Student: The target is a bacterial UVR domain-containing protein: MIQGVERTLLSIDQQKLKVDQSETYQTIKSFLAQAKEAVTNKDFQQAKNLAQKAHVLSDELSSVVR

The starting design is an 85-residue minibinder: SERRAKRILARIIKAAPDDDDRLIELVTEEAVRMPSGEERLAFLRVAAEGLGPSIAMEIVRRVLREGPSSSSPALRSLLERVARS

A model of the two together, with the target as the first chain:
């Protein structure tokens, strides 16, 4: 899930994002960073929760940008 | 519809990024205010898929308590499915 969300973010042209979409983009990155940190700490339930939130937001963002 | 439900859920996640208790409150309030039982159920299915079973069980339990009784049979079915997941 983390890698899939990262791939979605790479496909998005940040220069085309409106202000609120750019805020969403940064929130997704923050959730992914926290999810990766949770994996490092072996807190896999927290990592899953954070990755799920990132996925919800990335789906919504890509639906309005692409 | 499912697309509107996903947009609402995304807005709520952004409003409470670090506080799951607040997230539960906001999703519950939104679901209870929906005028259509069909729309409410569709939204709760989207929320359960997006937030995972633990958070979803609490949300559905609260909507059963606070929402209209006409939604209760469908919501009890949803609660049972979430509990099994």

Where does it sit?

Tutor: On a helical surface where the target's hydrophobic Phe31, Val56 and Leu57 lie among polar and charged residues. The binder's first helix covers that patch, and its second helix offers Asp20 to the target's Lys53. Nothing here is measured: structures and effects on binding all come from a model.

Student: The first round puts glycine in place of the binder's Pro17, asparagine in place of Asp18, serine in place of Gly52 and glutamate in place of Ser77. What is the outcome?

Tutor: Improved predicted binding, so all four carry forward. In the binder's loops, Gly17 trades proline's contact with target Phe31 for a backbone hydrogen bond to target Lys53, Asn18 bonds to target Gln34, and Ser52's backbone bonds to target Gln52. Binder Asp20 gains a bond to target Asn49, while Glu77 makes no lasting contact. The new hydrogen bonds probably help, but no substitution can be credited alone.

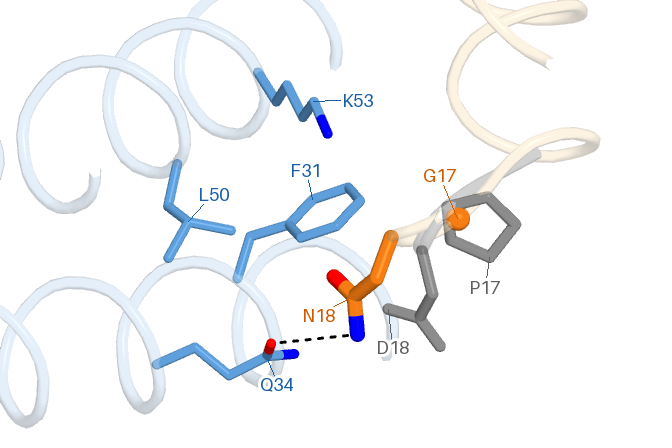
Glycine and asparagine in place of Pro17 and Asp18 (old side chains gray, new orange), with target Phe31, Gln34 and Lys53 (blue). In every panel, a dashed line is a polar contact in that particular model; some don't hold up in repeat predictions, and the text doesn't count them.

Student: Would serine in place of Arg3, asparagine in place of Gly17, phenylalanine in place of Leu51 and leucine in place of Ile55 be worth keeping?

Tutor: No, predicted binding declines sharply, and the binder cannot be placed reliably. Its loop may need glycine's flexibility to reach target Lys53; the other three residues only grazed the target.

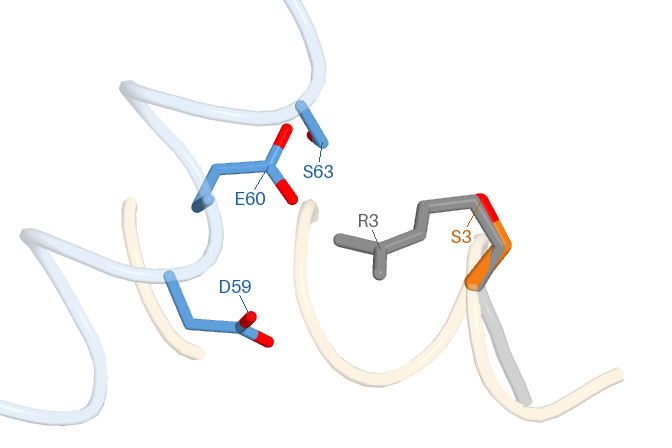
Serine in place of Arg3, overlaid on the earlier pose, with target Asp59, Glu60 and Ser63.

Student: How would tyrosine in place of both Arg7 and Ser52, leucine in place of Asp20 and histidine in place of Ile55 change engagement?

Tutor: They weaken it greatly in the model. Binder Tyr52 adds packing against target Gln45, Lys48 and Asn49, but Leu20 cannot keep aspartate's salt bridge to target Lys53 or its hydrogen bond to Asn49. The bond to target Gln34 also goes. Those polar losses plausibly outweigh the packing.

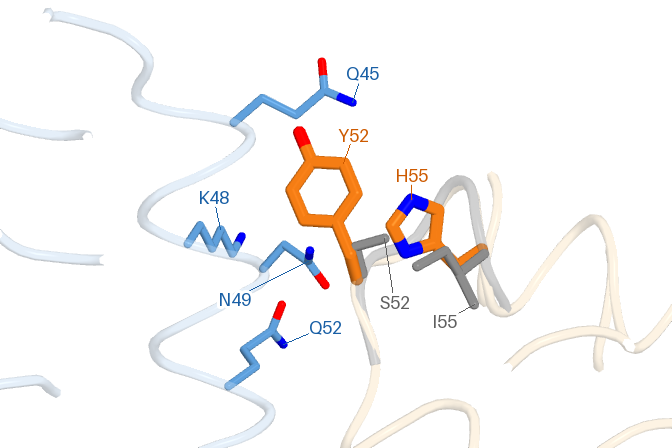
Tyrosine and histidine in place of Ser52 and Ile55, with target Gln45, Lys48, Asn49 and Gln52.

Student: What comes of histidine in place of Lys6, asparagine in place of both Ala10 and Lys14, and leucine in place of Asn18?

Tutor: Severely impaired predicted binding, with no dependable arrangement. The original residues met target Asp59, Glu60, Thr24 and Gln34 respectively, so several supports may fail together.

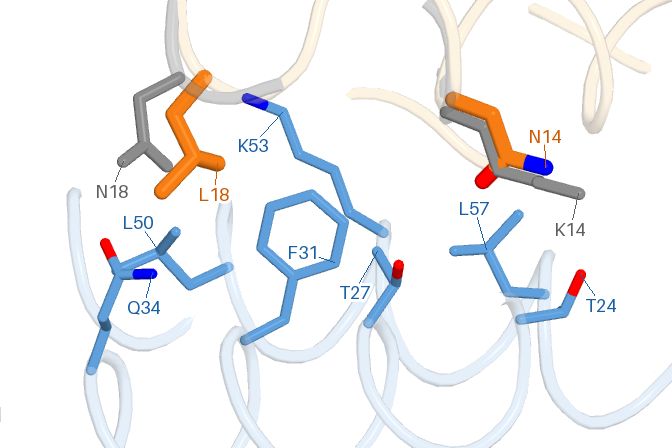
Leucine and asparagine in place of Asn18 and Lys14, overlaid on the earlier pose, with target Thr24 and Gln34.

Student: Is it worth adopting threonine in place of both Arg3 and Asn18, lysine in place of Arg7 and glutamine in place of Glu49?

Tutor: Not especially; predicted binding barely changes, so they are dropped. Binder Lys7 keeps a positive charge against target Glu60. Thr18 gives up the bond to target Gln34 but rests on Phe31, perhaps an even trade.

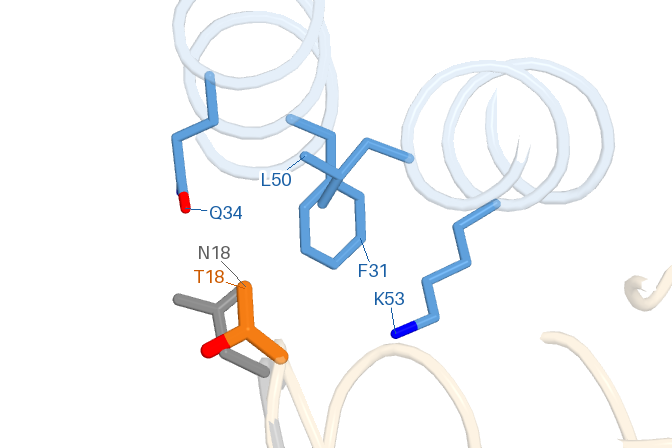
Threonine in place of Asn18, with target Phe31 and Gln34.

Student: How do leucine in place of Lys6 and alanine in place of Gly50 affect engagement?

Tutor: They are predicted to weaken it. Uncharged leucine loses the salt bridge to target Asp59, the likelier cause, since binder position 50 only brushes target Gln52 and Val56 either way.

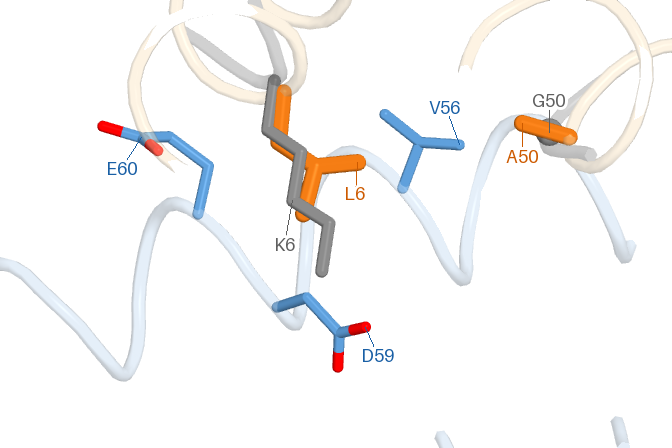
Leucine and alanine in place of Lys6 and Gly50, with target Val56, Asp59 and Glu60.

Student: How would you characterise arginine in place of Ile13 with isoleucine in place of Leu51?

Tutor: Much poorer computed binding, without a trustworthy pose. Binder Ile13 nestled against target Phe31, Lys53, Val56 and Leu57. A long, positive side chain probably suits neither that greasy patch nor its lysine.

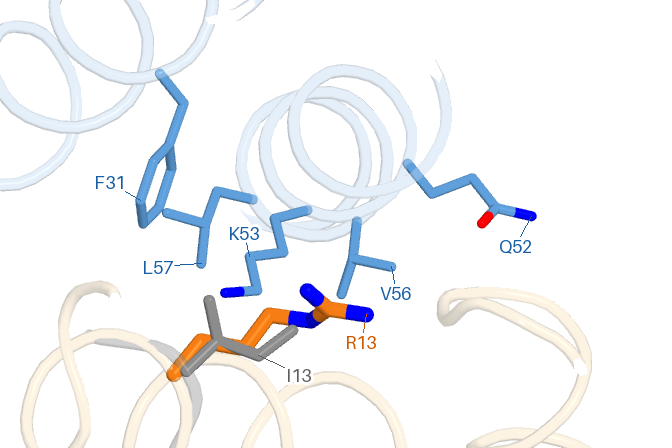
Arginine in place of Ile13, overlaid on the earlier pose, with target Phe31, Lys53, Val56 and Leu57.

Student: Would you keep asparagine in place of both Arg3 and Arg7?

Tutor: No, expected binding falls steeply. Binder Asn7 gains a hydrogen bond to target Glu60, but position 3 loses its faint contact and the distant bond to target Gln52 disappears. Removing positive charges near an acidic stretch may be the cost.

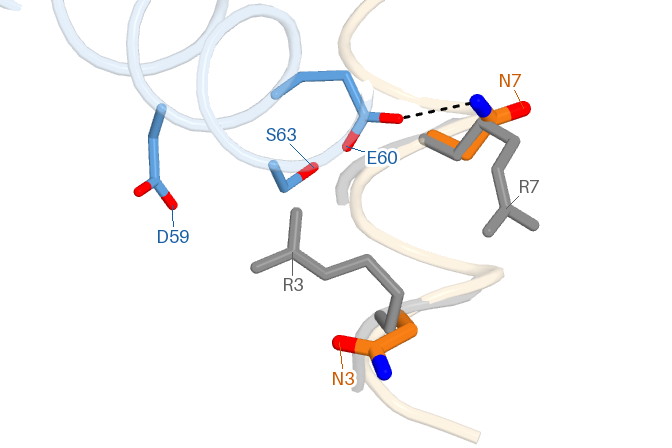
Asparagine in place of Arg3 and Arg7, with target Asp59, Glu60 and Ser63.

Student: What do histidine in place of Leu9 and arginine in place of Lys14 do to engagement?

Tutor: They weaken modelled engagement. Binder His9 scarcely reaches target Val56, where leucine packed. Arg14 lies against target Thr24 and Leu57 without lysine's hydrogen bond, and the salt bridge to target Asp59 is lost. Any of these could contribute.

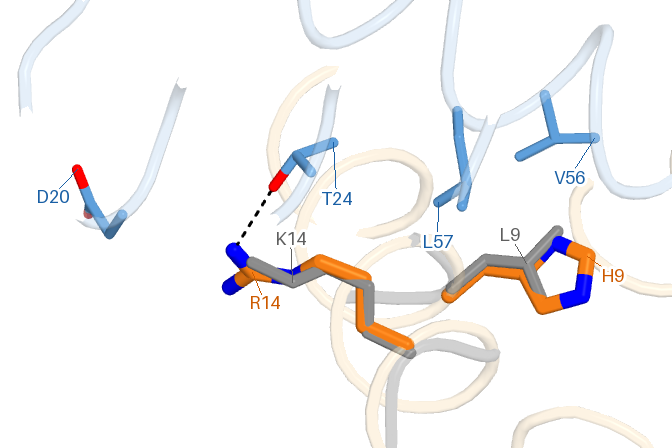
Histidine and arginine in place of Leu9 and Lys14, with target Thr24, Val56 and Leu57.

Student: What follows from lysine in place of Arg3, leucine in place of Ile13, proline in place of Leu23 and threonine in place of Ile55?

Tutor: Greatly impaired predicted binding, and an uncertain placement. Proline may disrupt the binder's second helix, which carries Asp20, and leucine may fit the hydrophobic patch differently.

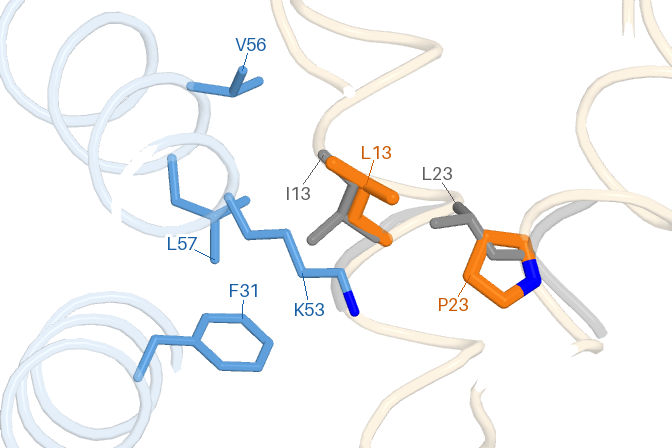
Leucine and proline in place of Ile13 and Leu23, overlaid on the earlier pose, with target Phe31, Lys53 and Leu57.

Student: Are tyrosine in place of Arg7 and glutamine in place of Leu23 worth keeping?

Tutor: No, computed binding drops heavily. Binder Tyr7 still meets target Glu60, while Gln23 and Ser52 gain bonds to target Lys53 and Asn49. However, binder Lys6 loses target Asp59, and binder Asp20 loses Asn49. Every variant so far without a positive charge at position 7 fares badly, suggesting it matters, though none isolates it.

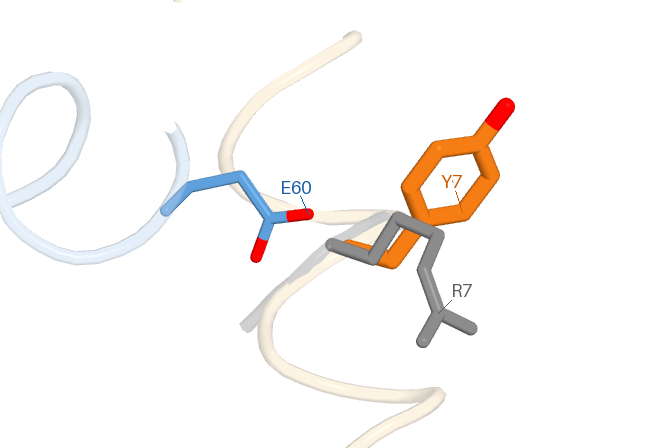
Tyrosine in place of Arg7, with target Glu60.

Student: How does engagement respond to glutamate in place of Arg3, arginine in place of both Lys6 and Lys14, and leucine in place of Ala10?

Tutor: It is predicted to weaken greatly, leaving no clear pose. Binder Ala10 sat against target Glu60, where leucine may not fit, and Glu3 may repel that same acid.

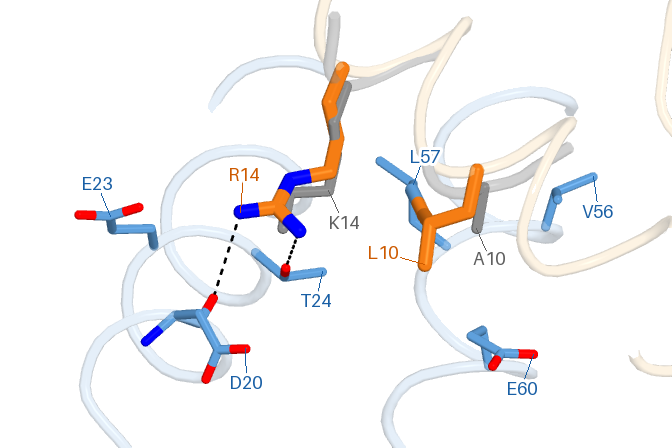
Arginine and leucine in place of Lys14 and Ala10, with target Thr24, Leu57 and Glu60.

Student: What is the result of valine in place of Ile13 and arginine in place of Pro73?

Tutor: Improved predicted binding, making this the best design so far. The smaller Val13 keeps target Lys53 and Leu57 while giving up Phe31 and Val56, and binder Lys14 gains packing and a salt bridge with target Glu23. Valine may let the helix settle differently, though Arg73, which has no stable contact, could contribute indirectly.

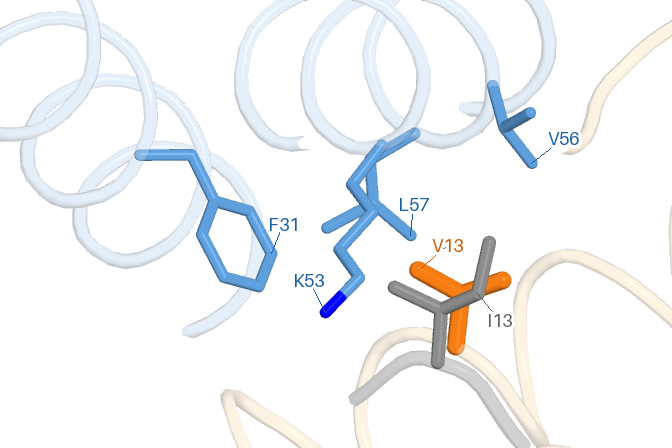
Valine in place of Ile13, with target Phe31, Lys53, Val56 and Leu57.

Student: Should phenylalanine in place of Leu9, glutamine in place of Lys14, glutamate in place of Asn18 and tyrosine in place of Leu51 be adopted?

Tutor: No, modelled binding declines drastically, and the new contacts are unresolved. Glutamine cannot keep the salt bridge to target Glu23, and the aromatic rings may crowd target Val56 and Gln52.

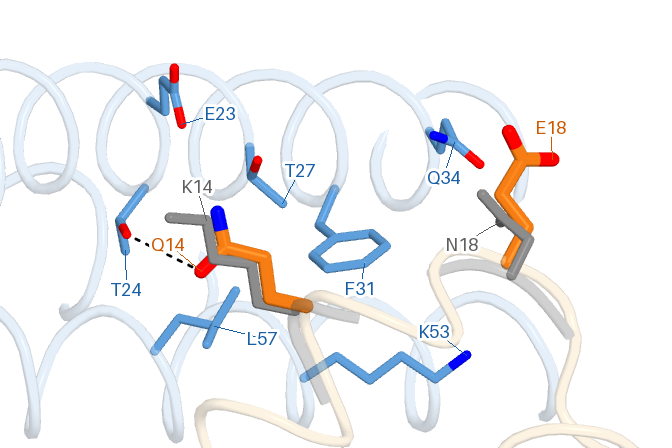
Glutamine and glutamate in place of Lys14 and Asn18, with target Glu23, Thr24 and Gln34.

Student: How would arginine in place of Ala15 and aspartate in place of Pro53 alter engagement?

Tutor: They leave predicted engagement about the same and are not kept. Neither binder position holds the target, before or after.

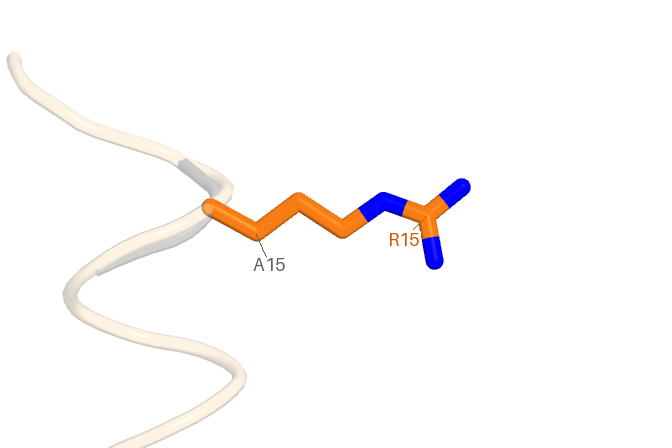
Arginine in place of Ala15, with no target residue close enough to draw.

Student: What about glycine in place of Ser69 and threonine in place of Ser71?

Tutor: Essentially unchanged computed binding, so the serines stay. Both positions lie in the binder's fifth helix, off the interface.

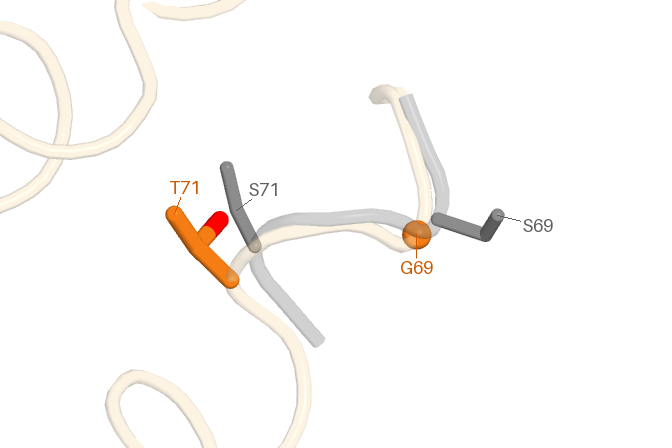
Glycine and threonine in place of Ser69 and Ser71, with no target residue nearby.

Student: Would leucine in place of Arg22 and alanine in place of Gly67 be worth having?

Tutor: No, predicted binding declines sharply, with no reliable pose. Neither original residue, in the binder's second helix and a loop, held the target, so contacts do not explain this.

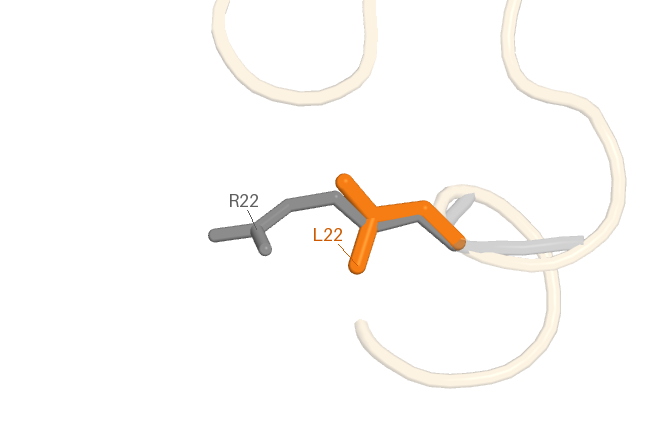
Leucine in place of Arg22, overlaid on the earlier pose, with no target residue nearby.

Student: How do leucine in place of Lys14 and proline in place of Gly17 change engagement?

Tutor: They weaken it in the model. Binder Leu14 packs against target Thr24, Thr27 and Leu57, but forfeits lysine's bonds to the target's Glu23, Thr24 and Asp20 backbone. Binder Pro17 keeps the backbone bond to target Lys53 and joins Val13 against target Phe31, while the bond to target Gln34 goes. Extra packing apparently cannot replace those polar links.

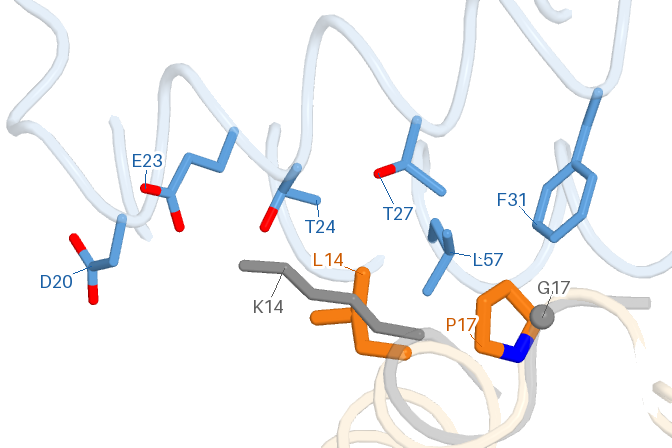
Leucine and proline in place of Lys14 and Gly17, with target Asp20, Glu23, Thr24 and Phe31.

Student: Which design is best overall?

Tutor: The one combining the first and thirteenth rounds, predicted to bind far better than the start: SERRAKRILARIVKAAGNDDDRLIELVTEEAVRMPSGEERLAFLRVAAEGLSPSIAMEIVRRVLREGPSSSSRALRELLERVARS

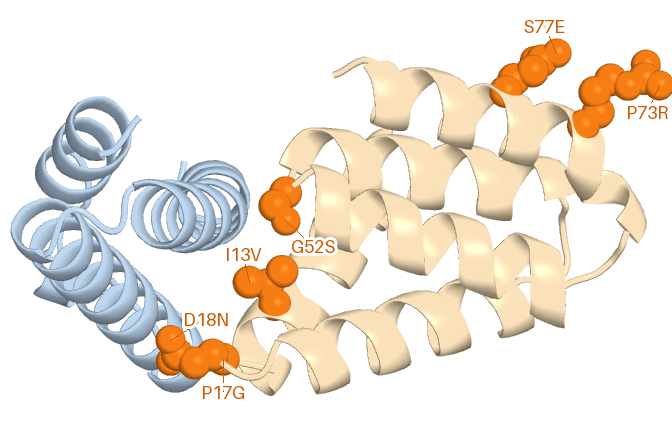
The whole final complex, target pale blue and binder pale orange, with side chains that differ from the start as orange spheres.

Student: What does this target want from a binder?

Tutor: The predictions favor a first helix with modest hydrophobic side chains among positive ones. Binder Leu9 and Val13 cover target Val56 and Leu57, and little Ala10 fits against target Glu60. Binder Lys6, Arg7 and Lys14 meet target Asp59, Glu60 and Glu23 respectively.

Beyond that helix, they favor polar links: binder Gly17's backbone to target Lys53, Asn18 to target Gln34, Asp20 to target Lys53 and Asn49, and Ser52's backbone to target Gln52.

Because substitutions come in groups, each preference is an inference. Still, the predictions argue against removing those charges, putting a charge at binder position 13, enlarging positions 9 and 10, introducing proline into the second helix, or trading salt bridges for hydrophobic contact.